# Side-chain swaps in a nanobody against a thioredoxin domain-containing protein

The surface covered by this nanobody spans helices, strands and loops, and mixes aromatic, aliphatic and polar side chains. It belongs to a thioredoxin domain-containing protein from Heterostelium pallidum.

The target sequence, which may be one domain of that protein: MTLPESIPGWFQISNKDDFMFQLTEADDNQVILVYFGQPNCIACDMVKDFMSKLPVRYPNAYMFQVPFGSPVTKDSMWANDVAIYPFVKVFKNFSKVQNCMGYVTGSGTTMIEDLVKRYYELIRITNL

The starting nanobody: EVQLVESGGGLVQAGGSLRLSCVASGITFGDKPTAWYRQPPGNERDWVATIQGSSTSYADSVKGRFTVSRDNAKNTLYLQMNSLEPEDTATYYCWDGRHPIWGQGTLVTVSS

Backbone model:
């Protein structure tokens, strides 16, 4: 049995405190995607290549994955509802909104990208 | 102001080695996730390697040849590139998704 270890190019989150830190420290215009997968998951395998391209397509989005079996899914109220895989959550401006903006379950890559596009903003130009 | 400045690129013959550096200012790398990407001429920017705490991961095309590391005292990310191939020719960028500003990059050209 080979575990689906990760989405290439995505950053990992392994505990509740780091999960909450990442949600609260992002810029208010930055979309955060959080991916939850599981081993022996055909639908997870189907989305893997698509998901691996998202950091290049959406450079102002911040992309995390939570390993299967992580205490994050047990300990965080923002992750303890994950029971169907793959599960993708989108957050934005969490310090103010204090809620998940939306989610997609299953292998619907078009639905995942539509959810990202709904909230995505370009990188701010600070000085030219 | 957050800046990421890549250096260490150049022209090298196939089979050669280079070490790239990325110095950060305005942020501290620490144990935060950071990554290297590369953009071959005329192509999309591709992921190369990630370092997160003590964990590293690599694109299949560079495994066993490239090593990412970090020196927190110097706030610097490194990419050691060995056994270089012409297909490694690209502009190399370091990346921190929290502050998603691409620098100018550093050009690596591998001649056959």
């Amino acid at each position: 049995m080979t575990l689906p270890e990760s989405i290439p190019g995505w950053f990992q989150i392994s505990n509740k405190d780091d999960f909450m830190f990442q949600l609260t420290e992002a810029d208010d215009n930055q979309v955060i995607l959080v991916y939850f997968g599981q081993p022996n998951c055909i639908a997870c395998d189907m989305v893997k290549d698509f998901m691996s391209k998202l950091p290049v397509r959406y450079p102002n989005a911040y992309m995390f994955q939570v390993p299967f079996g992580s205490p994050v899914t047990k300990d965080s109220m923002w992750a303890n509802d994950v029971a169907i895989y793959p599960f993708v959550k989108v957050f934005k401006n969490f310090s103010k909104v204090q809620n998940c903006m939306g989610y997609v379950t299953g292998s619907g890559t078009t639905m995942i990208e539509d959810l990202v596009k709904r909230y995505y903003e370009l990188i701010r130009i600070t000085n030219l | 102001e957050v800046q990421l400045v890549e250096s260490g690129g150049g022209l090298v013959q196939a089979g050669g080695s280079l070490r790239l550096s990325c110095v950060a200012s305005g942020i501290t790398f620490g144990d935060k996730p950071t990554a290297w990407y590369r953009q071959p001429p005329g192509n999309e920017r591709d992921w190369v390697a990630t370092i997160q705490g003590s964990s590293t991961s690599y694109a299949d095309s560079v495994k066993g040849r490239f090593t990412v590391s970090r020196d927190n005292a110097k706030n610097t990310l490194y990419l050691q590139m060995n056994s270089l191939e012409p297909e490694d020719t690209a502009t190399y960028y370091c990346w921190d998704g929290r502050h998603p500003i691409w620098g100018q990059g550093t050009l690596v050209t591998v001649s056959s």

Every structure and outcome here is a computed view of the interface, with no laboratory measurement behind it. Residues are numbered sequentially along each chain, not by an antibody scheme. Each variant makes one or more swaps in the best design so far. Initially that is the starting nanobody, which has no reliable placement on the target.

## Arg98Lys

Arg98Lys, in the binder's CDR3 loop, is predicted to weaken binding. Lysine keeps the positive charge but has fewer hydrogen-bond donors than arginine. Neither version docks convincingly, so contacts cannot explain the loss.

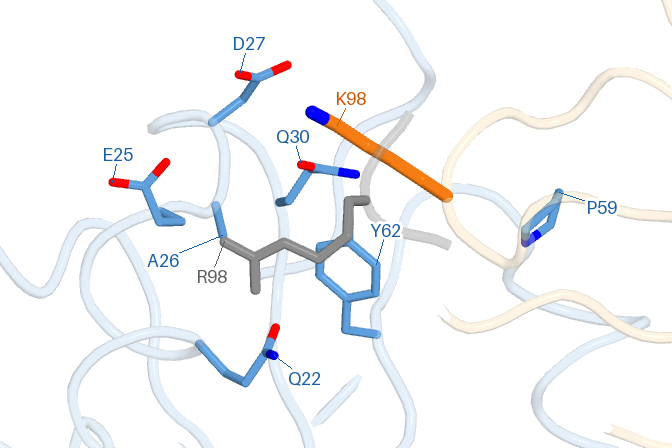
Arg98Lys is shown with the old side chain in gray, the new one in orange, and target residues including Glu25, Asp27 and Tyr62 in blue. Throughout, dashed lines are the polar contacts of just the one model drawn; a bond that most other predictions lack is treated as absent in the text.

## Thr34Met

In CDR1, Thr34Met is predicted to be harmless, with no clear gain. The longer, flexible methionine only grazes target Phe11, perhaps too lightly to matter. Thr34 stays.

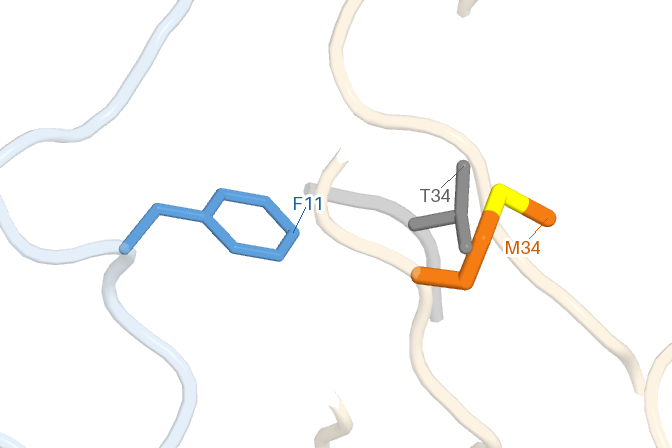
Thr34Met is shown beside target Phe11.

## Pro33Leu

Pro33Leu, also in CDR1, is expected to hurt. Leucine remains nonpolar but lacks the ring that restrains proline's backbone. A looser loop could be the cost, although neither design has a dependable pose.

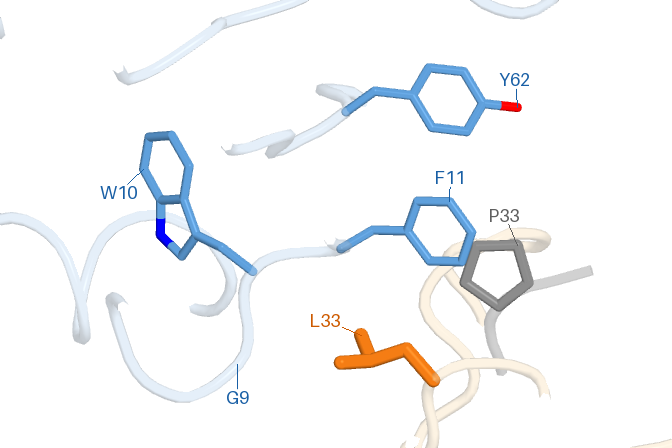
Pro33Leu appears with target Gly9, Trp10, Phe11 and Tyr62.

## Pro33Arg

The Pro33Arg swap is computed to be unfavorable. A long, positive side chain replaces a compact ring in CDR1, and the binder's placement remains too uncertain to blame any contact.

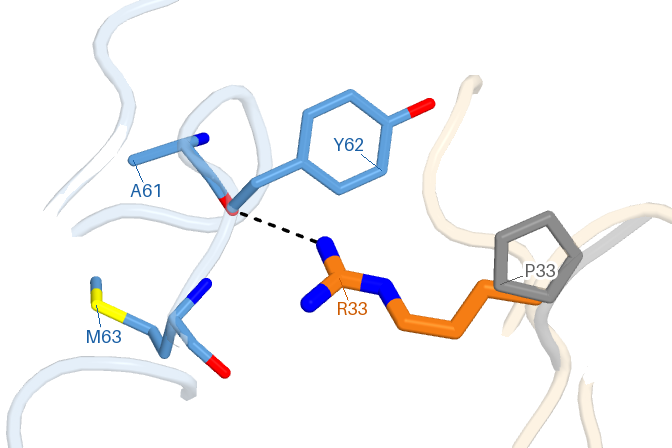
Pro33Arg is drawn near target Ala61, Tyr62 and Met63, with the old binder laid onto the new pose.

## Pro33Ser

Pro33Ser is predicted to be harmful, and the binder still has no settled pose. Serine is small and polar, so excess bulk seems unlikely to explain all the losses at this position.

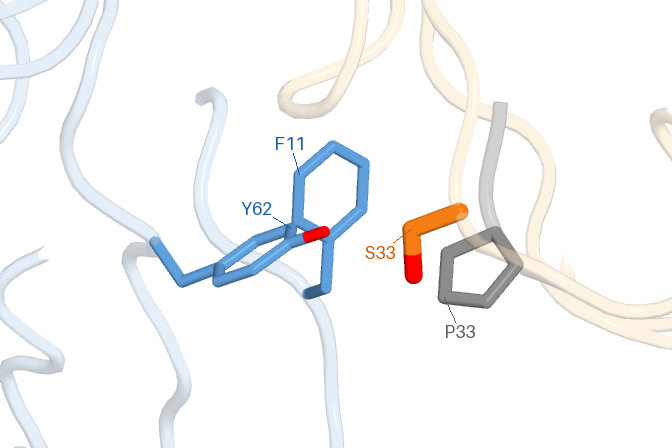
Pro33Ser is shown with target Phe11 and Tyr62.

## Pro100Glu and Ile101Tyr

Together, Pro100Glu and Ile101Tyr are predicted to weaken binding. They add a negative charge and an aromatic ring to CDR3. There are no trustworthy contacts before or after, and the two effects cannot be separated.

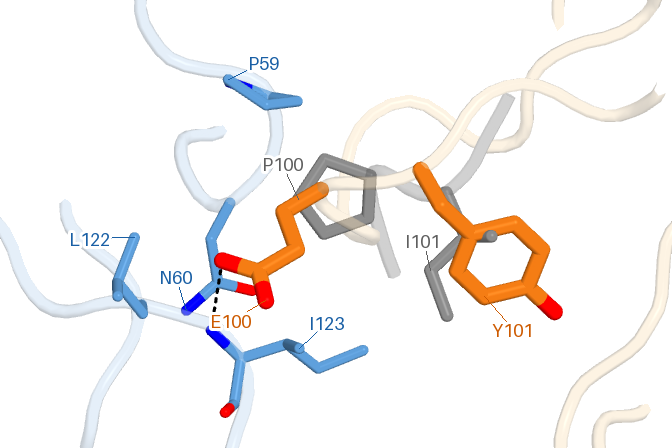
Pro100Glu and Ile101Tyr appear near target Pro59, Asn60, Leu122 and Ile123, with the old binder laid onto the new pose.

## Pro33Ala

Pro33Ala is expected to hurt, and again no reliable pose emerges. Small, large, polar and charged replacements all fare worse, which suggests that proline's ring itself matters, possibly by shaping CDR1.

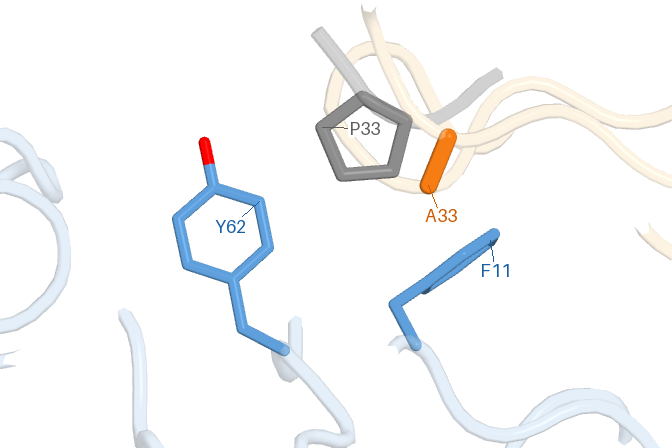
Pro33Ala is drawn beside target Phe11 and Tyr62.

## Thr50Val

In CDR2, Thr50Val is computed to be unfavorable. Valine keeps threonine's branched shape but has a methyl in place of the hydroxyl. With docking uncertain on both sides, the cause is unclear. The starting nanobody remains the best design so far.

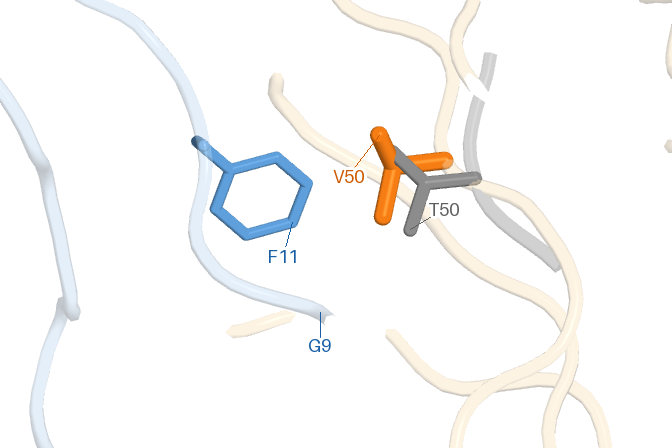
Thr50Val appears with target Gly9 and Phe11.

## Gly97Pro and Ile101Tyr

Gly97Pro with Ile101Tyr is predicted to strengthen binding, and both CDR3 swaps are carried forward. The binder now takes a defined position. Its Pro97 rests against target Phe11 and Tyr62 and forms a backbone hydrogen bond to target Gln30, while its Tyr101 lies against target Ile123.

Replacing flexible glycine with proline may stiffen the loop while giving the target's aromatic rings a nonpolar partner. Tyrosine offers a broad face to an aliphatic side chain. Either could contribute, so the credit belongs to the pair.

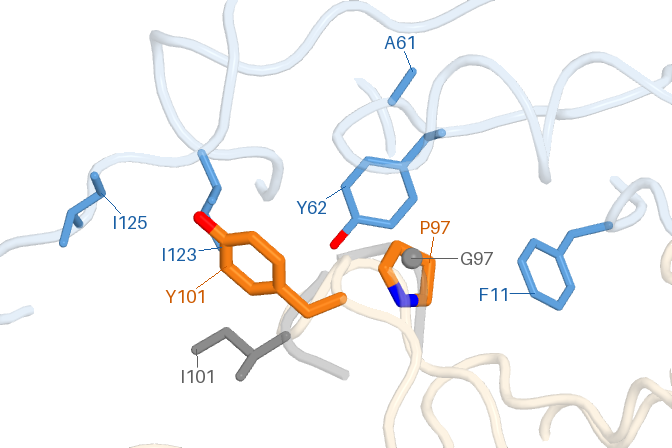
Gly97Pro and Ile101Tyr are shown with target Phe11, Ala61, Tyr62, Ile123 and Ile125.

## Pro33Met and Pro97Gly

Combining Pro33Met and Pro97Gly is predicted to be very harmful. Both binder prolines previously touched target Phe11, and Pro97 also engaged target Tyr62 and Gln30. Without them the defined pose disappears. Lost packing and greater loop flexibility are plausible causes, though each swap's share is unknown.

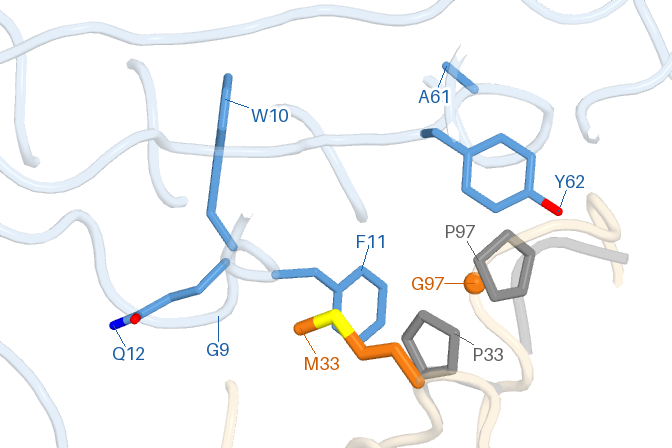
Pro33Met and Pro97Gly appear near target Trp10, Phe11 and Tyr62, with the variant laid onto the earlier design's pose.

## Thr50Gly

Thr50Gly is computed to be neutral. Removing this CDR2 side chain ends its contact with target Phe11, and binder Pro97 loses that contact too. Binder Gln52 now meets the same ring, which may compensate. Thr50 is retained, but its packing appears replaceable.

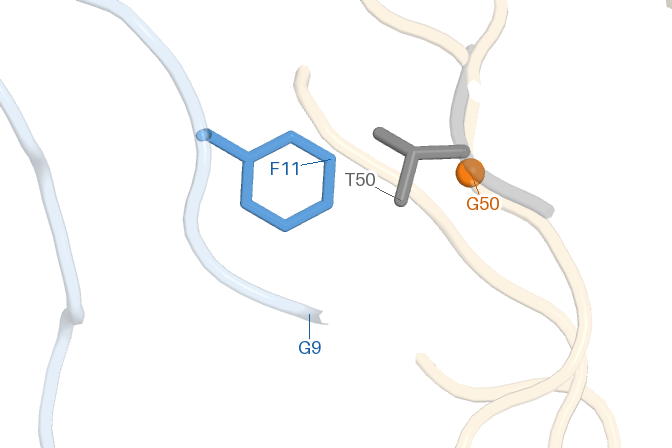
Thr50Gly is drawn with target Gly9 and Phe11.

## Thr56Gln and Arg98Trp

The pair Thr56Gln and Arg98Trp is expected to hurt badly. Beforehand, Thr56 in CDR2 only brushes target Met1, and Arg98 in CDR3 only brushes target Tyr62. Afterward, the binder cannot be placed reliably. Such light contacts do not explain so large a loss, and neither swap can be singled out.

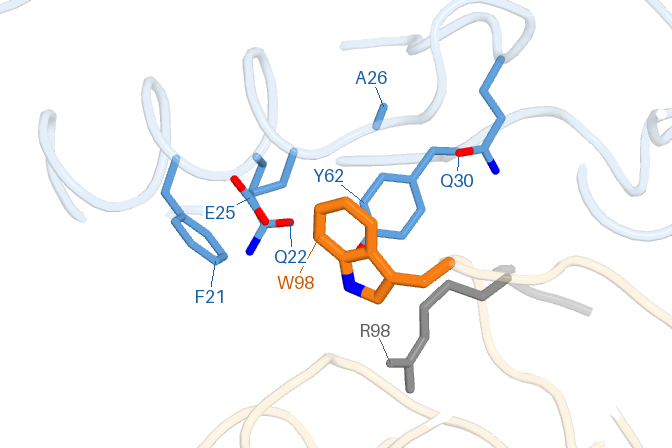
Arg98Trp is shown among target Phe21, Glu25, Gln30 and Tyr62.

## Ser55Leu

Ser55Leu is predicted to be helpful and joins the best design so far. Serine at this CDR2 position scarcely reaches target Met1, whereas leucine settles against target Gln12. Glutamine has a polar tip but a nonpolar stem, so leucine may help by burying surface that serine leaves exposed.

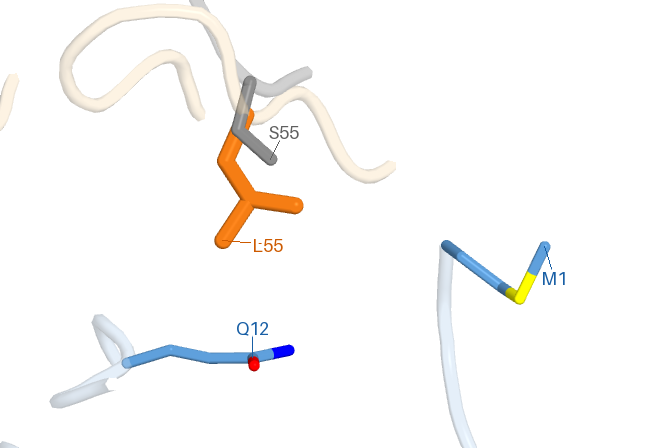
Ser55Leu appears with target Met1 and Gln12.

## Lys32Glu

Lys32Glu is predicted to weaken binding sharply. The CDR1 lysine lies against target Phe21 and forms a salt bridge with target Glu25. With glutamate there, no dependable pose remains. Reversing the charge probably turns an attraction into a repulsion, and Lys32 stays.

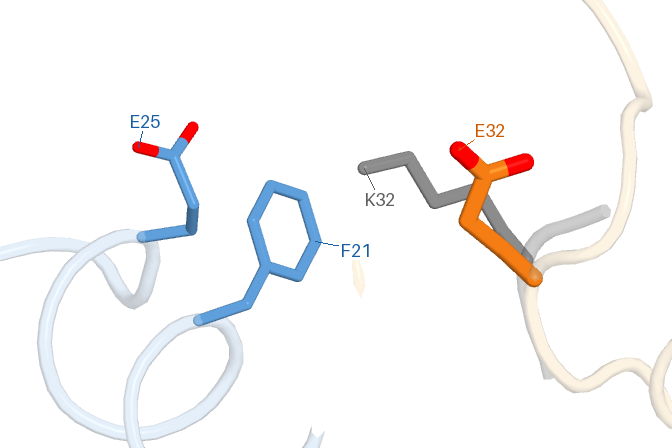
Lys32Glu is drawn beside target Phe21 and Glu25.

## Pro97Lys

In CDR3, Pro97Lys is computed to be strongly unfavorable. Lysine still touches target Tyr62 but loses proline's packing against target Phe11 and its backbone hydrogen bond to target Gln30. The effects spread: binder Trp95 leaves target Pro59 and meets target Phe11, while binder Lys32 loses its packing with target Phe21. Proline therefore seems to organize neighboring contacts as well as make its own.

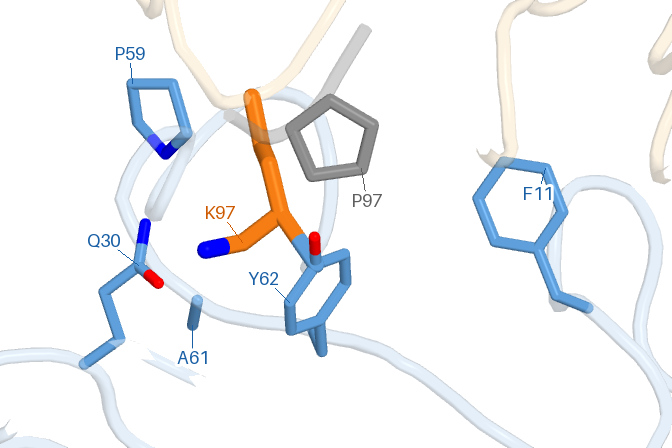
Pro97Lys is shown with target Phe11, Gln30, Pro59 and Tyr62.

## Thr34Ile and Pro100Val

Thr34Ile together with Pro100Val is expected to hurt greatly. Binder Thr34 had only skimmed target Phe11, while binder Pro100 sat against target Pro59, Asn60 and Ile123. The variant has no convincing pose. Branched valine may fit poorly in CDR3, but the larger isoleucine in CDR1 could also be responsible.

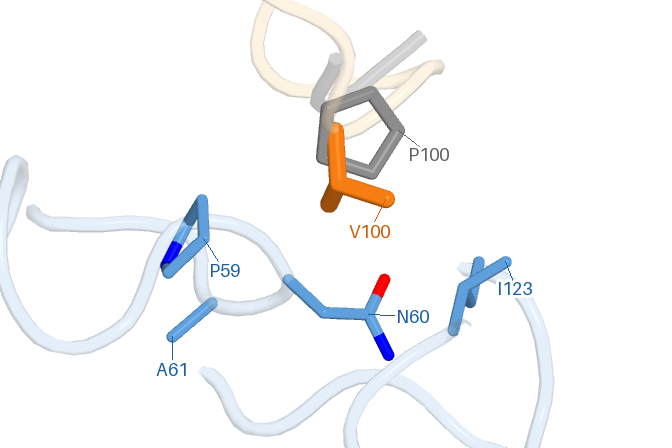
Pro100Val appears among target Pro59, Asn60, Ala61 and Ile123.

## Pro100Ala

Pro100Ala is expected to help and is carried forward. Of the CDR3 proline's target partners, alanine keeps Asn60 and gives up Pro59 and Ile123. Elsewhere, binder Trp95 gains packing with target Phe11 and Pro55, plus a hydrogen bond to the backbone of target Pro59. Binder Lys32 no longer rests on target Phe21.

A smaller, less constrained residue may let the loop seat its tryptophan more fully. A swap can thus give up contacts of its own and still improve the predicted interface.

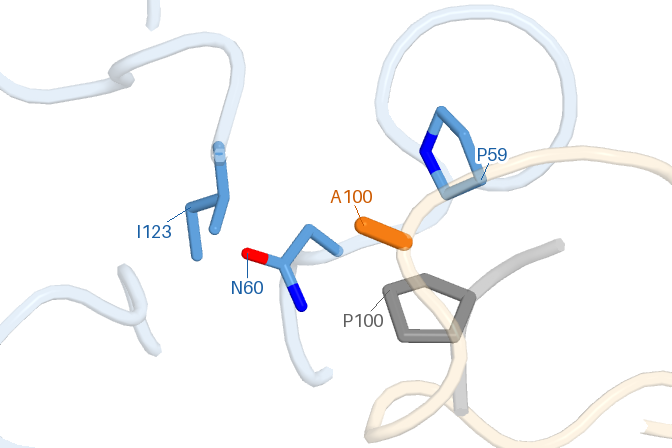
Pro100Ala is drawn with target Pro59, Asn60 and Ile123.

## Thr34Ile and Tyr101Thr

Thr34Ile with Tyr101Thr is predicted to be very harmful. Binder position 34 grazes target Phe11 both before and after. Binder Tyr101, however, had lain along target Ile123, Arg124 and Ile125 and hydrogen-bonded to the backbone of the first two, whereas threonine hardly reaches target Pro59 and Ile123.

Hydrogen bonds from binder Trp95 to target Pro59 and from binder Pro97 to target Asn60 also vanish. These losses point toward the tyrosine swap, although the pair does not isolate it.

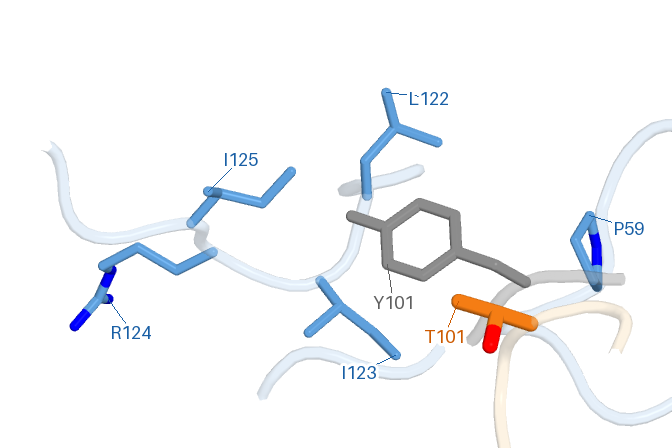
Tyr101Thr is shown near target Pro59, Ile123, Arg124 and Ile125.

## Tyr101Ile

On its own, Tyr101Ile is predicted to weaken binding severely. Isoleucine keeps contact with target Ile123 but loses the packing with target Arg124 and Ile125, and its side chain cannot form hydrogen bonds. Binder Trp95, Pro97 and Trp102 also lose their hydrogen bonds to target Pro59, Asn60 and Val56, respectively.

This single swap isolates the importance of Tyr101 in the current design. Its long ring and polar tip probably anchor the end of CDR3 and steady nearby contacts.

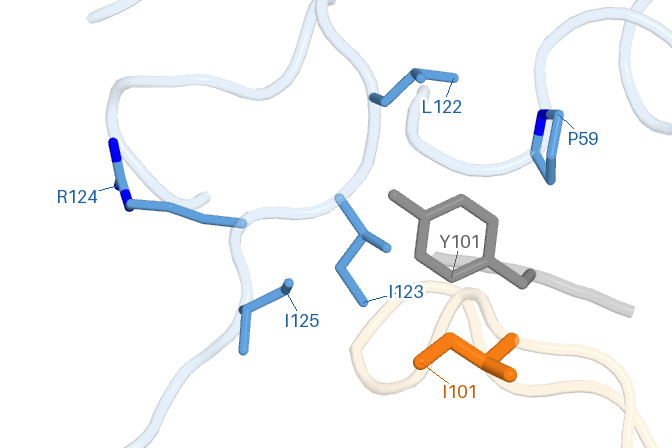
Tyr101Ile appears near target Pro59, Ile123, Arg124 and Ile125.

## The overall best design

The best design carries Ser55Leu, Gly97Pro, Pro100Ala and Ile101Tyr. It is predicted to bind far better than the starting nanobody, with a confidently modelled interface.

Its sequence: EVQLVESGGGLVQAGGSLRLSCVASGITFGDKPTAWYRQPPGNERDWVATIQGSLTSYADSVKGRFTVSRDNAKNTLYLQMNSLEPEDTATYYCWDPRHAYWGQGTLVTVSS

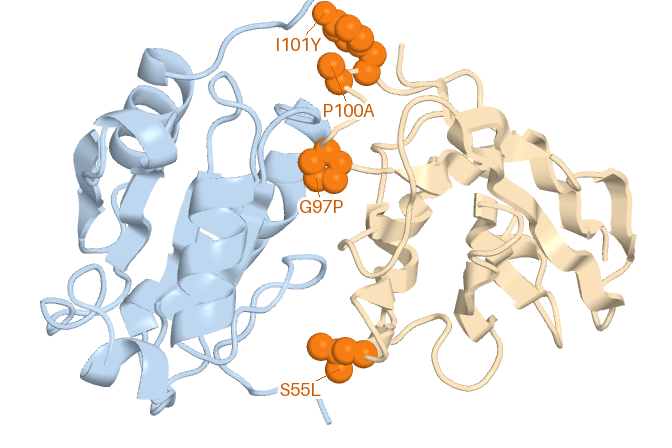
The whole complex is shown with the target in pale blue, the binder in pale orange, and side chains that differ from the start as orange spheres.

## What this target wants from a binder

The predictions favor nonpolar cover around target Phe11, supplied by binder Pro33, Thr50, Trp95 and Pro97. Proline is preferred at both 33 and 97, where it also meets target Phe64 and Tyr62, respectively. Position 50 tolerates glycine in the docked design, although valine fares worse in the starting one.

In CDR3, they favor aromatic side chains that can also hydrogen-bond to the target's backbone: Trp95 at target Pro59, and Tyr101 along target Ile123 to Ile125. A small alanine suits position 100, beside target Asn60. In CDR2, leucine at 55 joins Gln52 against target Gln12.

The framework contributes modelled contacts too, though no swap tests them. Binder Tyr37, Arg45 and Trp102 surround target Val56, binder Trp47 covers target Pro8 and Gly9, and the binder's acidic Glu44 and Asp46 pair with target Lys53.

The predictions argue against replacing the binder's prolines at 33 and 97, trading Tyr101 for a shorter branched residue, or placing a negative charge at position 32, near target Glu25.